A surface that mixes aliphatic side chains with carboxylates poses a chemical problem: a binder must cover the nonpolar groups without cutting the charges off from water or a partner. The largely helical site studied here, on DNA-directed RNA polymerase III subunit rpc9 from Dictyosteliaceae, was such a surface, and the binder was a nanobody. All structures and binding outcomes were predicted, and none was measured.

Target sequence: MKIIKKDKEEIITNFEVLQLLKHKRRIEEQVLLNEFVNNVIRYLETTPASKQTIESVKECKKSVTKLADTSGCKILTGEMLQILNIAPSSEVEVHLVIEDCEDRIDAKEVLKEIKNSLGEEAVIRDEDNL

Starting nanobody: EVQLVESGGGLVQPGGSLRLSCAASGRTFGITIGGWYRQAPGKGRELVAGINRKGKVLGYADSVKGRFTISRDNAKNTLYLQMNSLRPEDTAVYYCAFKDRSLYGGGYGGMNYWGQGTLVTVSS

Each design was made from the running best, initially the starting nanobody, and compared with it. All replacements were in the binder.

## Design 1

L58H changed a CDR2 leucine resting on target H95, and G109K a CDR3 glycine grazing target I86, L96 and R125. When both were introduced, predicted binding declined. No reliable pose emerged, so contacts could not explain the loss.

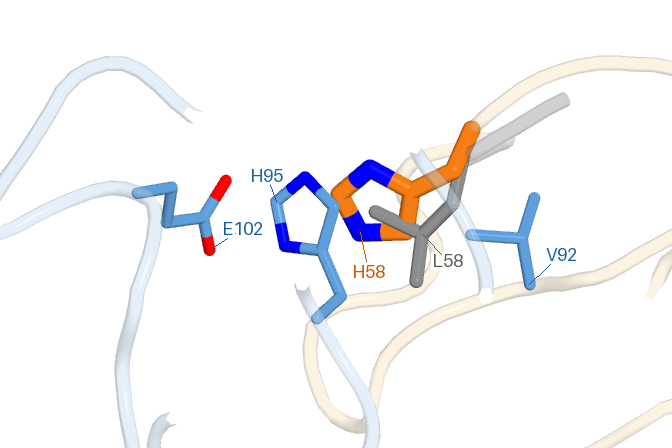
L58H, overlaid on the earlier pose, is shown with target V92, H95 and E102 (old side chain gray, new orange, target blue). Only one of the repeated predictions is pictured each time, with dashes for its possible hydrogen bonds; the text goes by what most predictions agree on, which may be fewer bonds.

## Design 2

K99G and Y108T shortened CDR3 side chains that lay against target L96 and R125, respectively. The variant was predicted to leave the nanobody less able to bind. Its placement was uncertain, but losing the lysine's methylene chain over L96 may have contributed.

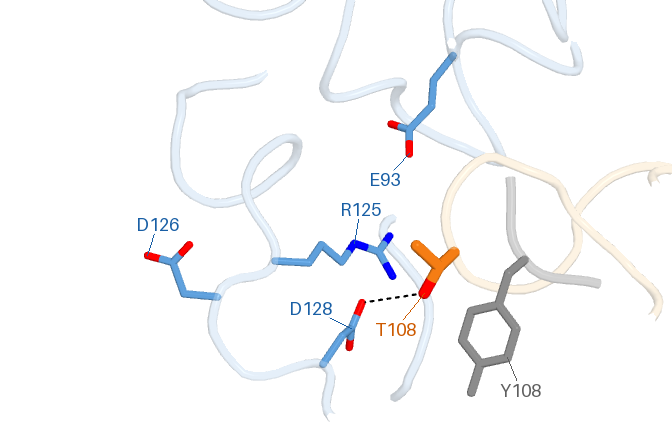
Y108T is shown with target E93, R125, D126 and D128.

## Design 3

G105V replaced a CDR3 glycine that only brushed target Q82, and Y108R the tyrosine on target R125. Computed binding was judged better, and this became the running best. In a shifted pose, V105 made a backbone hydrogen bond to target Q82 and nestled against Q82, I86, L96 and V97, while R108 just reached target D126. Burial of the valine was the likelier cause, although neither replacement was tested alone.

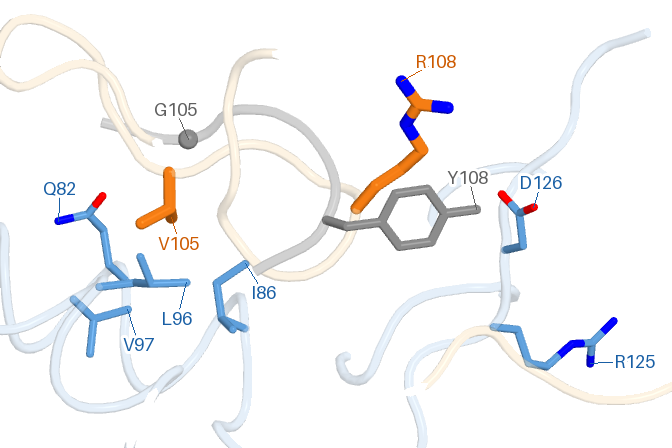
G105V and Y108R are shown with target Q82, I86, L96, V97, R125 and D126.

## Design 4

G106Q added a side chain where glycine had skimmed target I86. With it in place, the target was predicted to be engaged about as well as by the running best, which was kept. Q106 found no lasting partner, and a new salt bridge from binder R108 to target D126 brought no evident benefit.

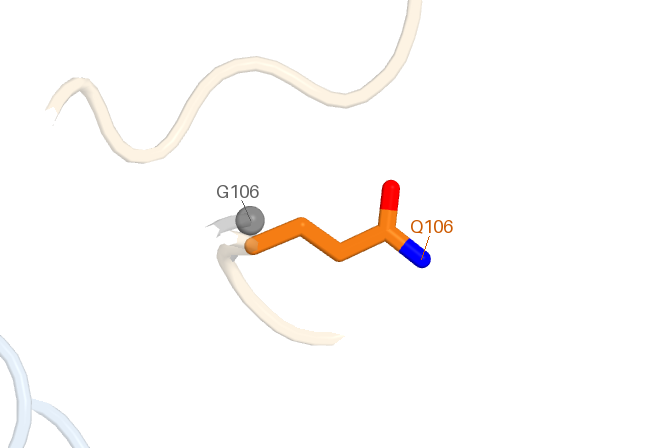
G106Q is shown, with no target residue near enough to draw.

## Design 5

R108I replaced the arginine in marginal contact with target D126. The computed verdict was that it destabilized binding. The pose shifted, with I108 against target D128 and binder Y104 against target Q82. Trading a cation for a hydrocarbon beside this acidic loop may have been costly in this background.

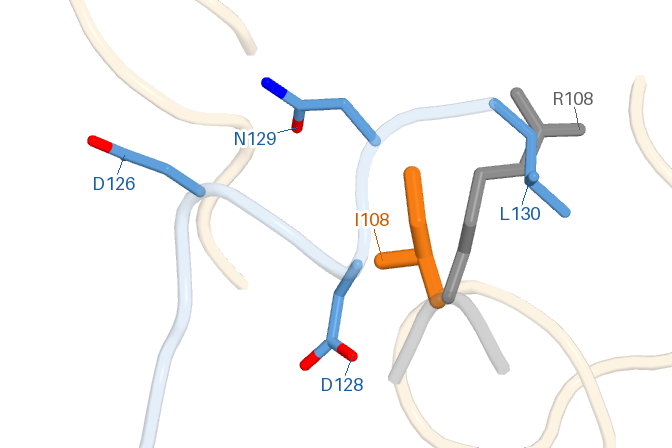
R108I is shown with target D126, D128, N129 and L130.

## Design 6

K56Y, L58N and V105Y changed a lysine grazing target E102, the leucine on target H95, and the valine among target Q82, I86, L96 and V97. The modelled interface bound far worse, and no pose was dependable. Tyrosine may have been too large for the valine's niche, but the three effects could not be separated.

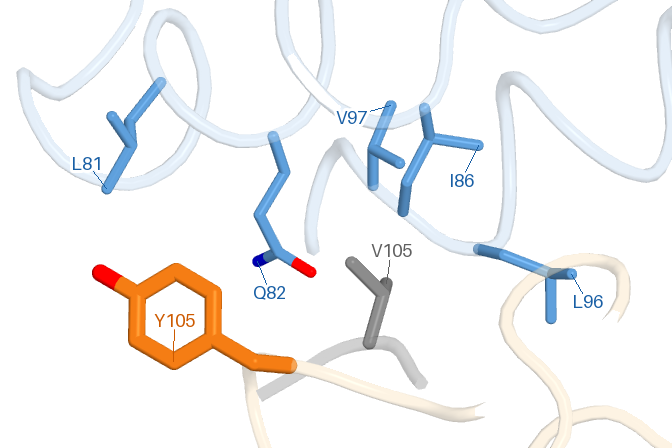
V105Y is shown with target L81, Q82, I86, L96 and V97.

## Design 7

G50I enlarged a CDR2 glycine that scarcely met target V92, and L58S removed the leucine from target H95. When they entered the running best, predicted binding fell sharply. The complex could not be modelled with confidence. Serine may have left H95 uncovered, or branched isoleucine may have fitted poorly.

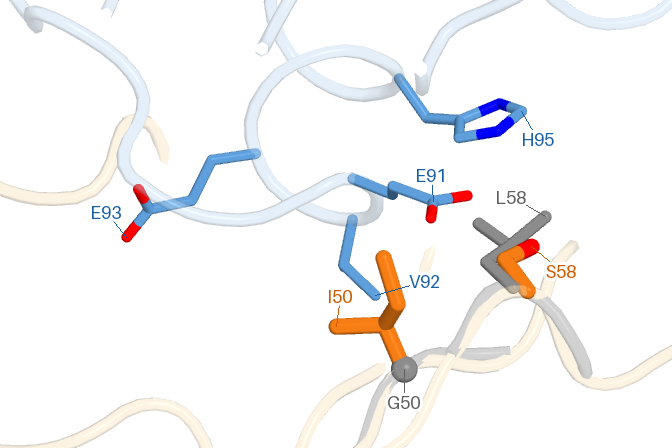
L58S and G50I, overlaid on the earlier pose, are shown with target E91, V92, E93 and H95.

## Design 8

L58P, Y104W and G110A replaced the leucine on target H95, a tyrosine hydrogen-bonded to target K2, and a glycine brushing target I86 and L96. The variant was expected to be much less able to bind, and it had no reliable pose. Proline, which lacks a backbone NH, could have distorted CDR2, although its effect was not isolated.

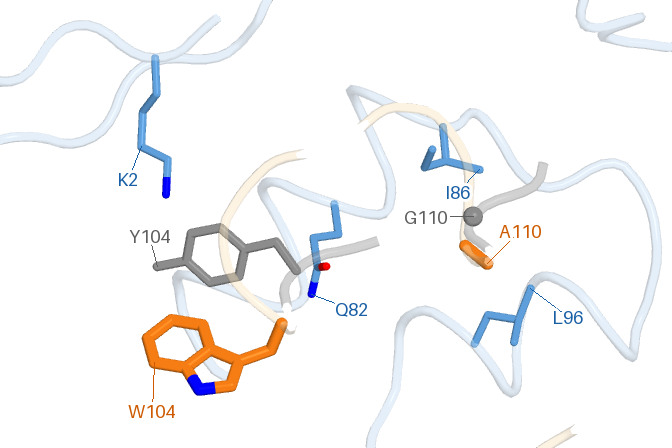
Y104W and G110A, overlaid on the earlier pose, are shown with target K2, Q82, I86 and L96.

## Design 9

Y104P and R108I removed the tyrosine on target K2 and the arginine near target D126. Against the running best, predicted binding was judged worse. P104 held no persistent contact, and I108 leaned on target L130. Binder V105 lost its hydrogen bond to target Q82 and its contact with L96, which plausibly explained the decline.

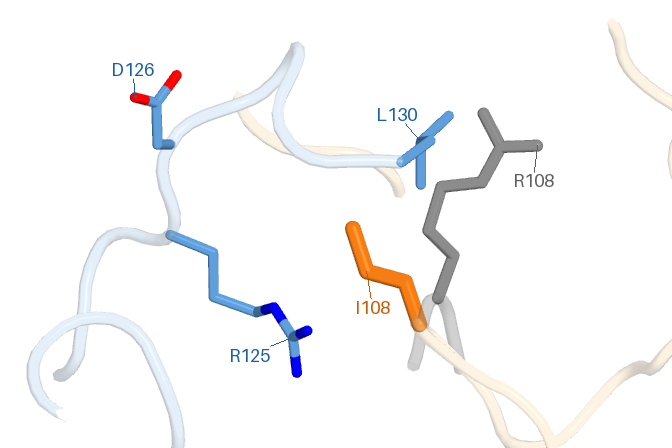
R108I is shown with target R125, D126 and L130.

## Design 10

G106S, G107N and G109F replaced glycines that lightly touched target I86, Y43, and E93 with L96, respectively. In the model, the target was engaged about as well as by the running best, which stood. The new residues only brushed target Y43, I86 and L96, while binder V105 lost contact with L96 and V97. The added bulk apparently buried little.

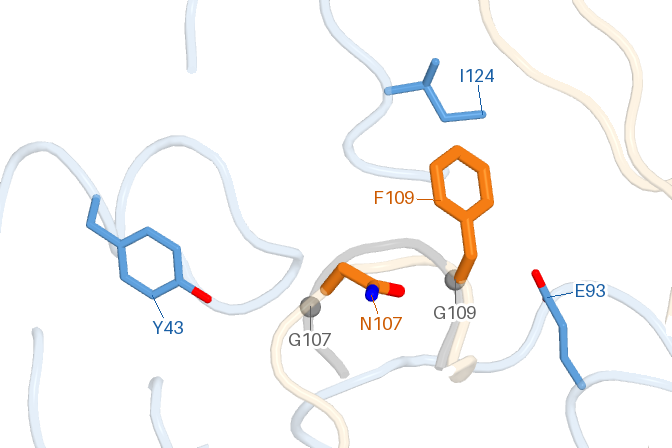
G109F and G107N are shown with target Y43, E93 and I124.

## Design 11

V105L lengthened the valine among target Q82, I86, L96 and V97, and G109H replaced a glycine near target E93 and L96. The predicted verdict was roughly neutral for binding, and neither was kept. L105 merely grazed target Q82, while H109 brushed target I86, E93, L96, R125 and E127. These contacts did not explain why losing the valine's packing was tolerated.

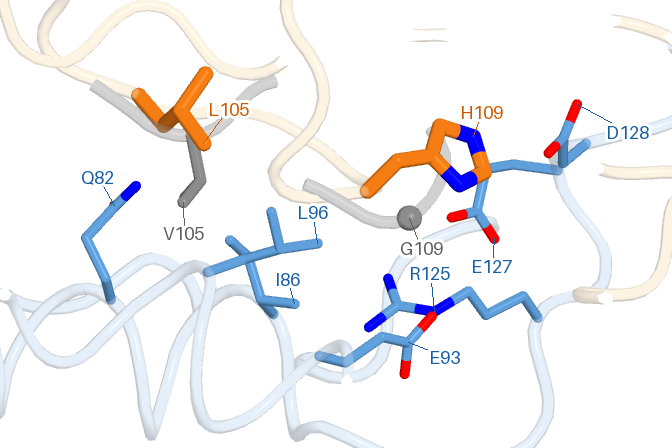
V105L and G109H are shown with target Q82, I86, E93, L96, R125 and E127.

## Design 12

G50N and G106K put polar side chains where glycines had skimmed target V92 and I86. The interface was predicted to bind far worse, with no trustworthy pose. Either group could have been costly to dehydrate beside those aliphatic residues.

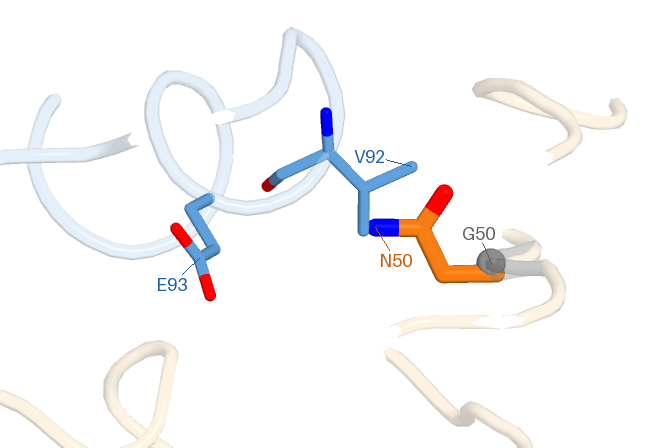
G50N, overlaid on the earlier pose, is shown with target V92 and E93.

## Design 13

M111D replaced the CDR3 methionine lying on target L96. When it alone was introduced, computed binding dropped steeply. No pose was secure, but the likely reason was that a short carboxylate could not cover a leucine and was costly to bury.

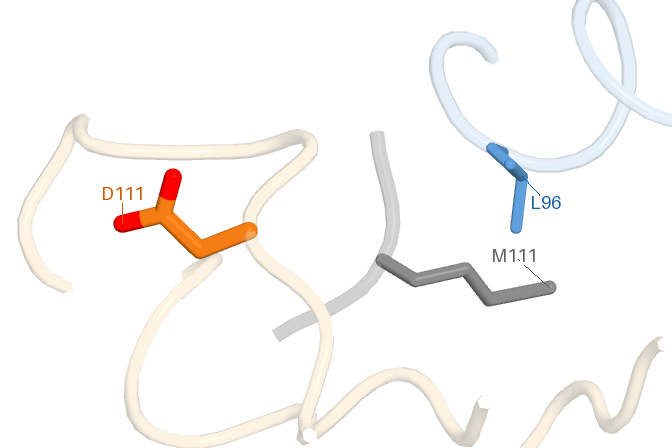
M111D, overlaid on the earlier pose, is shown with target L96.

## Design 14

G50Y placed an aromatic ring where glycine had hardly reached target V92. The variant was predicted to be better able to bind and became the running best. Y50 lay against target V92 and H95, probably filling empty space, so bulk alone was unlikely to explain the earlier losses involving this position. Binder N52 and L58 gained packing against target E102, and binder R101 formed a salt bridge with target E99, although V105 lost its packing against target Q82.

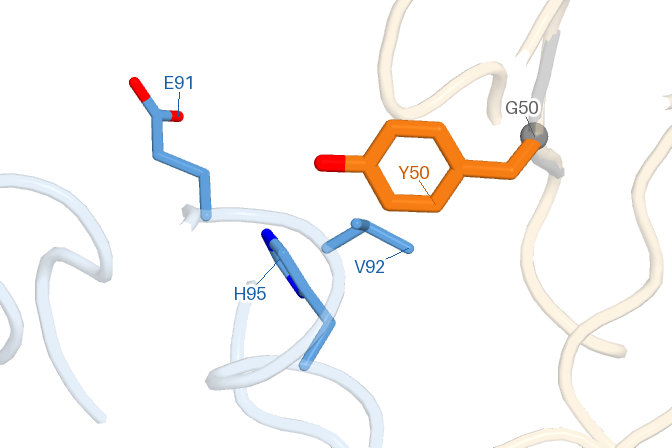
G50Y is shown with target E91, V92 and H95, with the old binder overlaid on the new pose.

## Design 15

V105L, R108P and G109H were combined. V105 had touched target I86 and L96, R108 had rested on target L130, and the backbones of V105 and G109 had hydrogen-bonded to target Q82 and D126, respectively. Modelled binding was judged worse. L105 met target I86, L96 and V97, and both P108 and H109 met L130. The loss of both hydrogen bonds may have outweighed this packing.

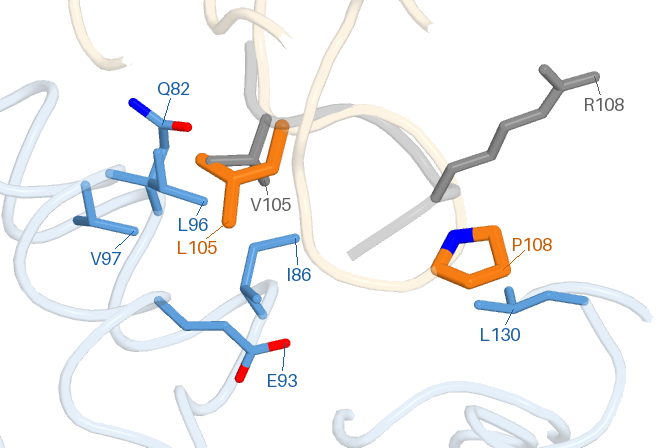
V105L and R108P are shown with target Q82, I86, E93, L96, V97 and L130.

## Design 16

Y104P removed a tyrosine that now lay on target Q82 and I86 and hydrogen-bonded to N85, while M111F replaced the methionine on target L96. With both in place, the target was predicted to be better engaged, and this became the running best. P104 only grazed target Q82, whereas F111 spanned V92 and L96. Broader nonpolar coverage offered a plausible reason, though proline might also have stiffened the loop usefully.

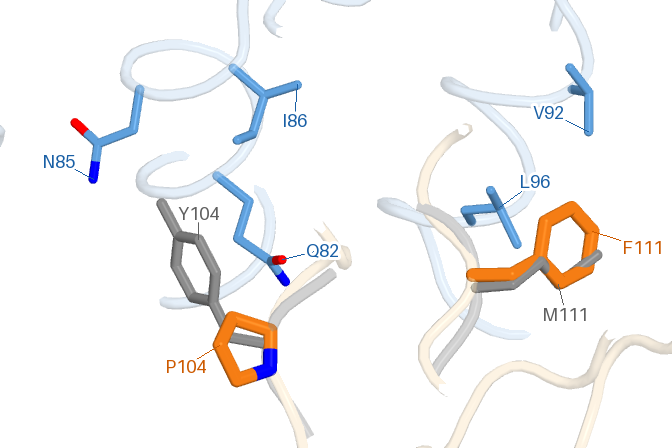
Y104P and M111F are shown with target Q82, N85, I86, V92 and L96.

## Design 17

G106A, G107L and R108I replaced a glycine without a steady partner, a glycine brushing target D126, and an arginine brushing target D126 and D128. The computed verdict was that they stabilized binding, and all three were carried forward. L107 settled on target T47 and P48, while A106 and I108 only skimmed target I86 and E127. The leucine's new patch was the likeliest source of the gain, since R108I had earlier been unfavorable alone, but no design isolated it.

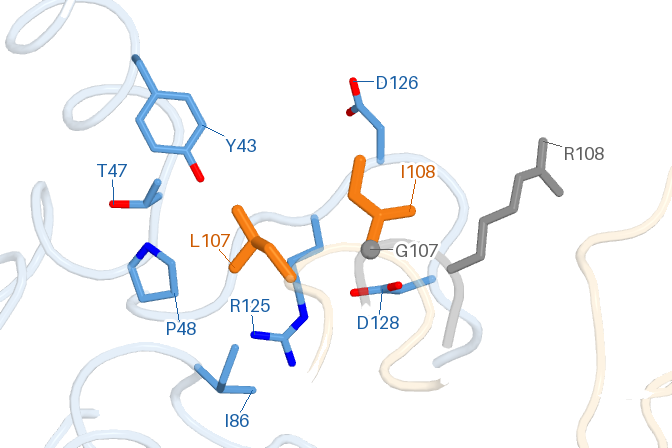
G107L and R108I are shown with target Y43, T47, P48, I86, R125, D126 and D128.

## Design 18

N52D, V105I and G109P changed an asparagine hydrogen-bonded to target E102, the valine bonded to target Q82 and seated on I86, L96 and V97, and a glycine with no stable contact. The modelled interface bound far worse. D52 hardly met target E102, I105 retained only packing against Q82, and P109 lay on I86 and E93. Repulsion between carboxylates and the unseating of position 105 were both plausible causes. New salt bridges from binder R53, K54 and K56 to target D100, D103 and E102 did not compensate.

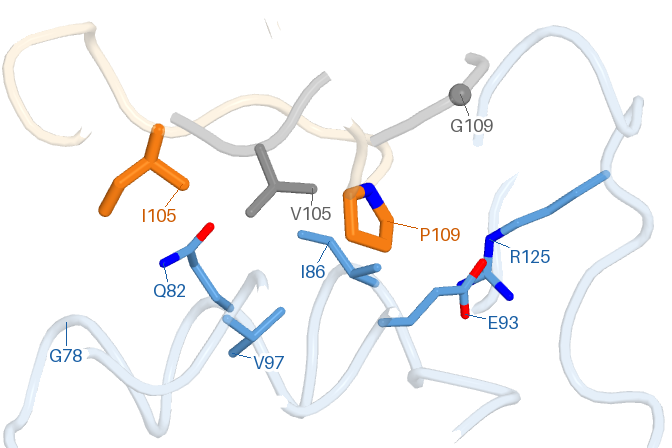
V105I and G109P are shown with target Q82, I86, E93 and V97, with the old binder overlaid on the new pose.

## The resulting interface

Design 17 was the best overall, with a confidently modelled interface and far better predicted binding than the start. It carried G50Y, Y104P, G105V, G106A, G107L, Y108I and M111F.

Final nanobody: EVQLVESGGGLVQPGGSLRLSCAASGRTFGITIGGWYRQAPGKGRELVAYINRKGKVLGYADSVKGRFTISRDNAKNTLYLQMNSLRPEDTAVYYCAFKDRSLPVALIGGFNYWGQGTLVTVSS

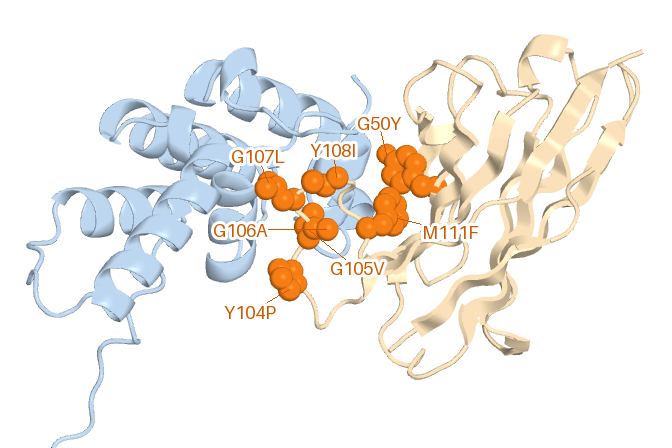
The final complex is shown with the target pale blue, the binder pale orange and side chains that differ from the start as orange spheres.

The predictions favored nonpolar and aromatic coverage of target V92, H95 and L96. Binder Y50 and F111 supplied rings there, alongside I33, L47, L58 and the chain of K99. In CDR3, they favored a compact valine at 105, seated on target I86, L96 and V97 with its backbone bonded to Q82, and a leucine at 107 reaching target T47 and P48. A neutral hydrogen-bond donor, binder N52, suited target E102.

The clearest thing to avoid was a carboxylate at binder position 111. Designs that replaced L58, removed K99, or carried N50, D52 or Y105 also had poorer predicted binding, although always alongside other replacements. Y104P and R108I appeared in both gains and losses, and added salt bridges did not reliably improve predicted binding.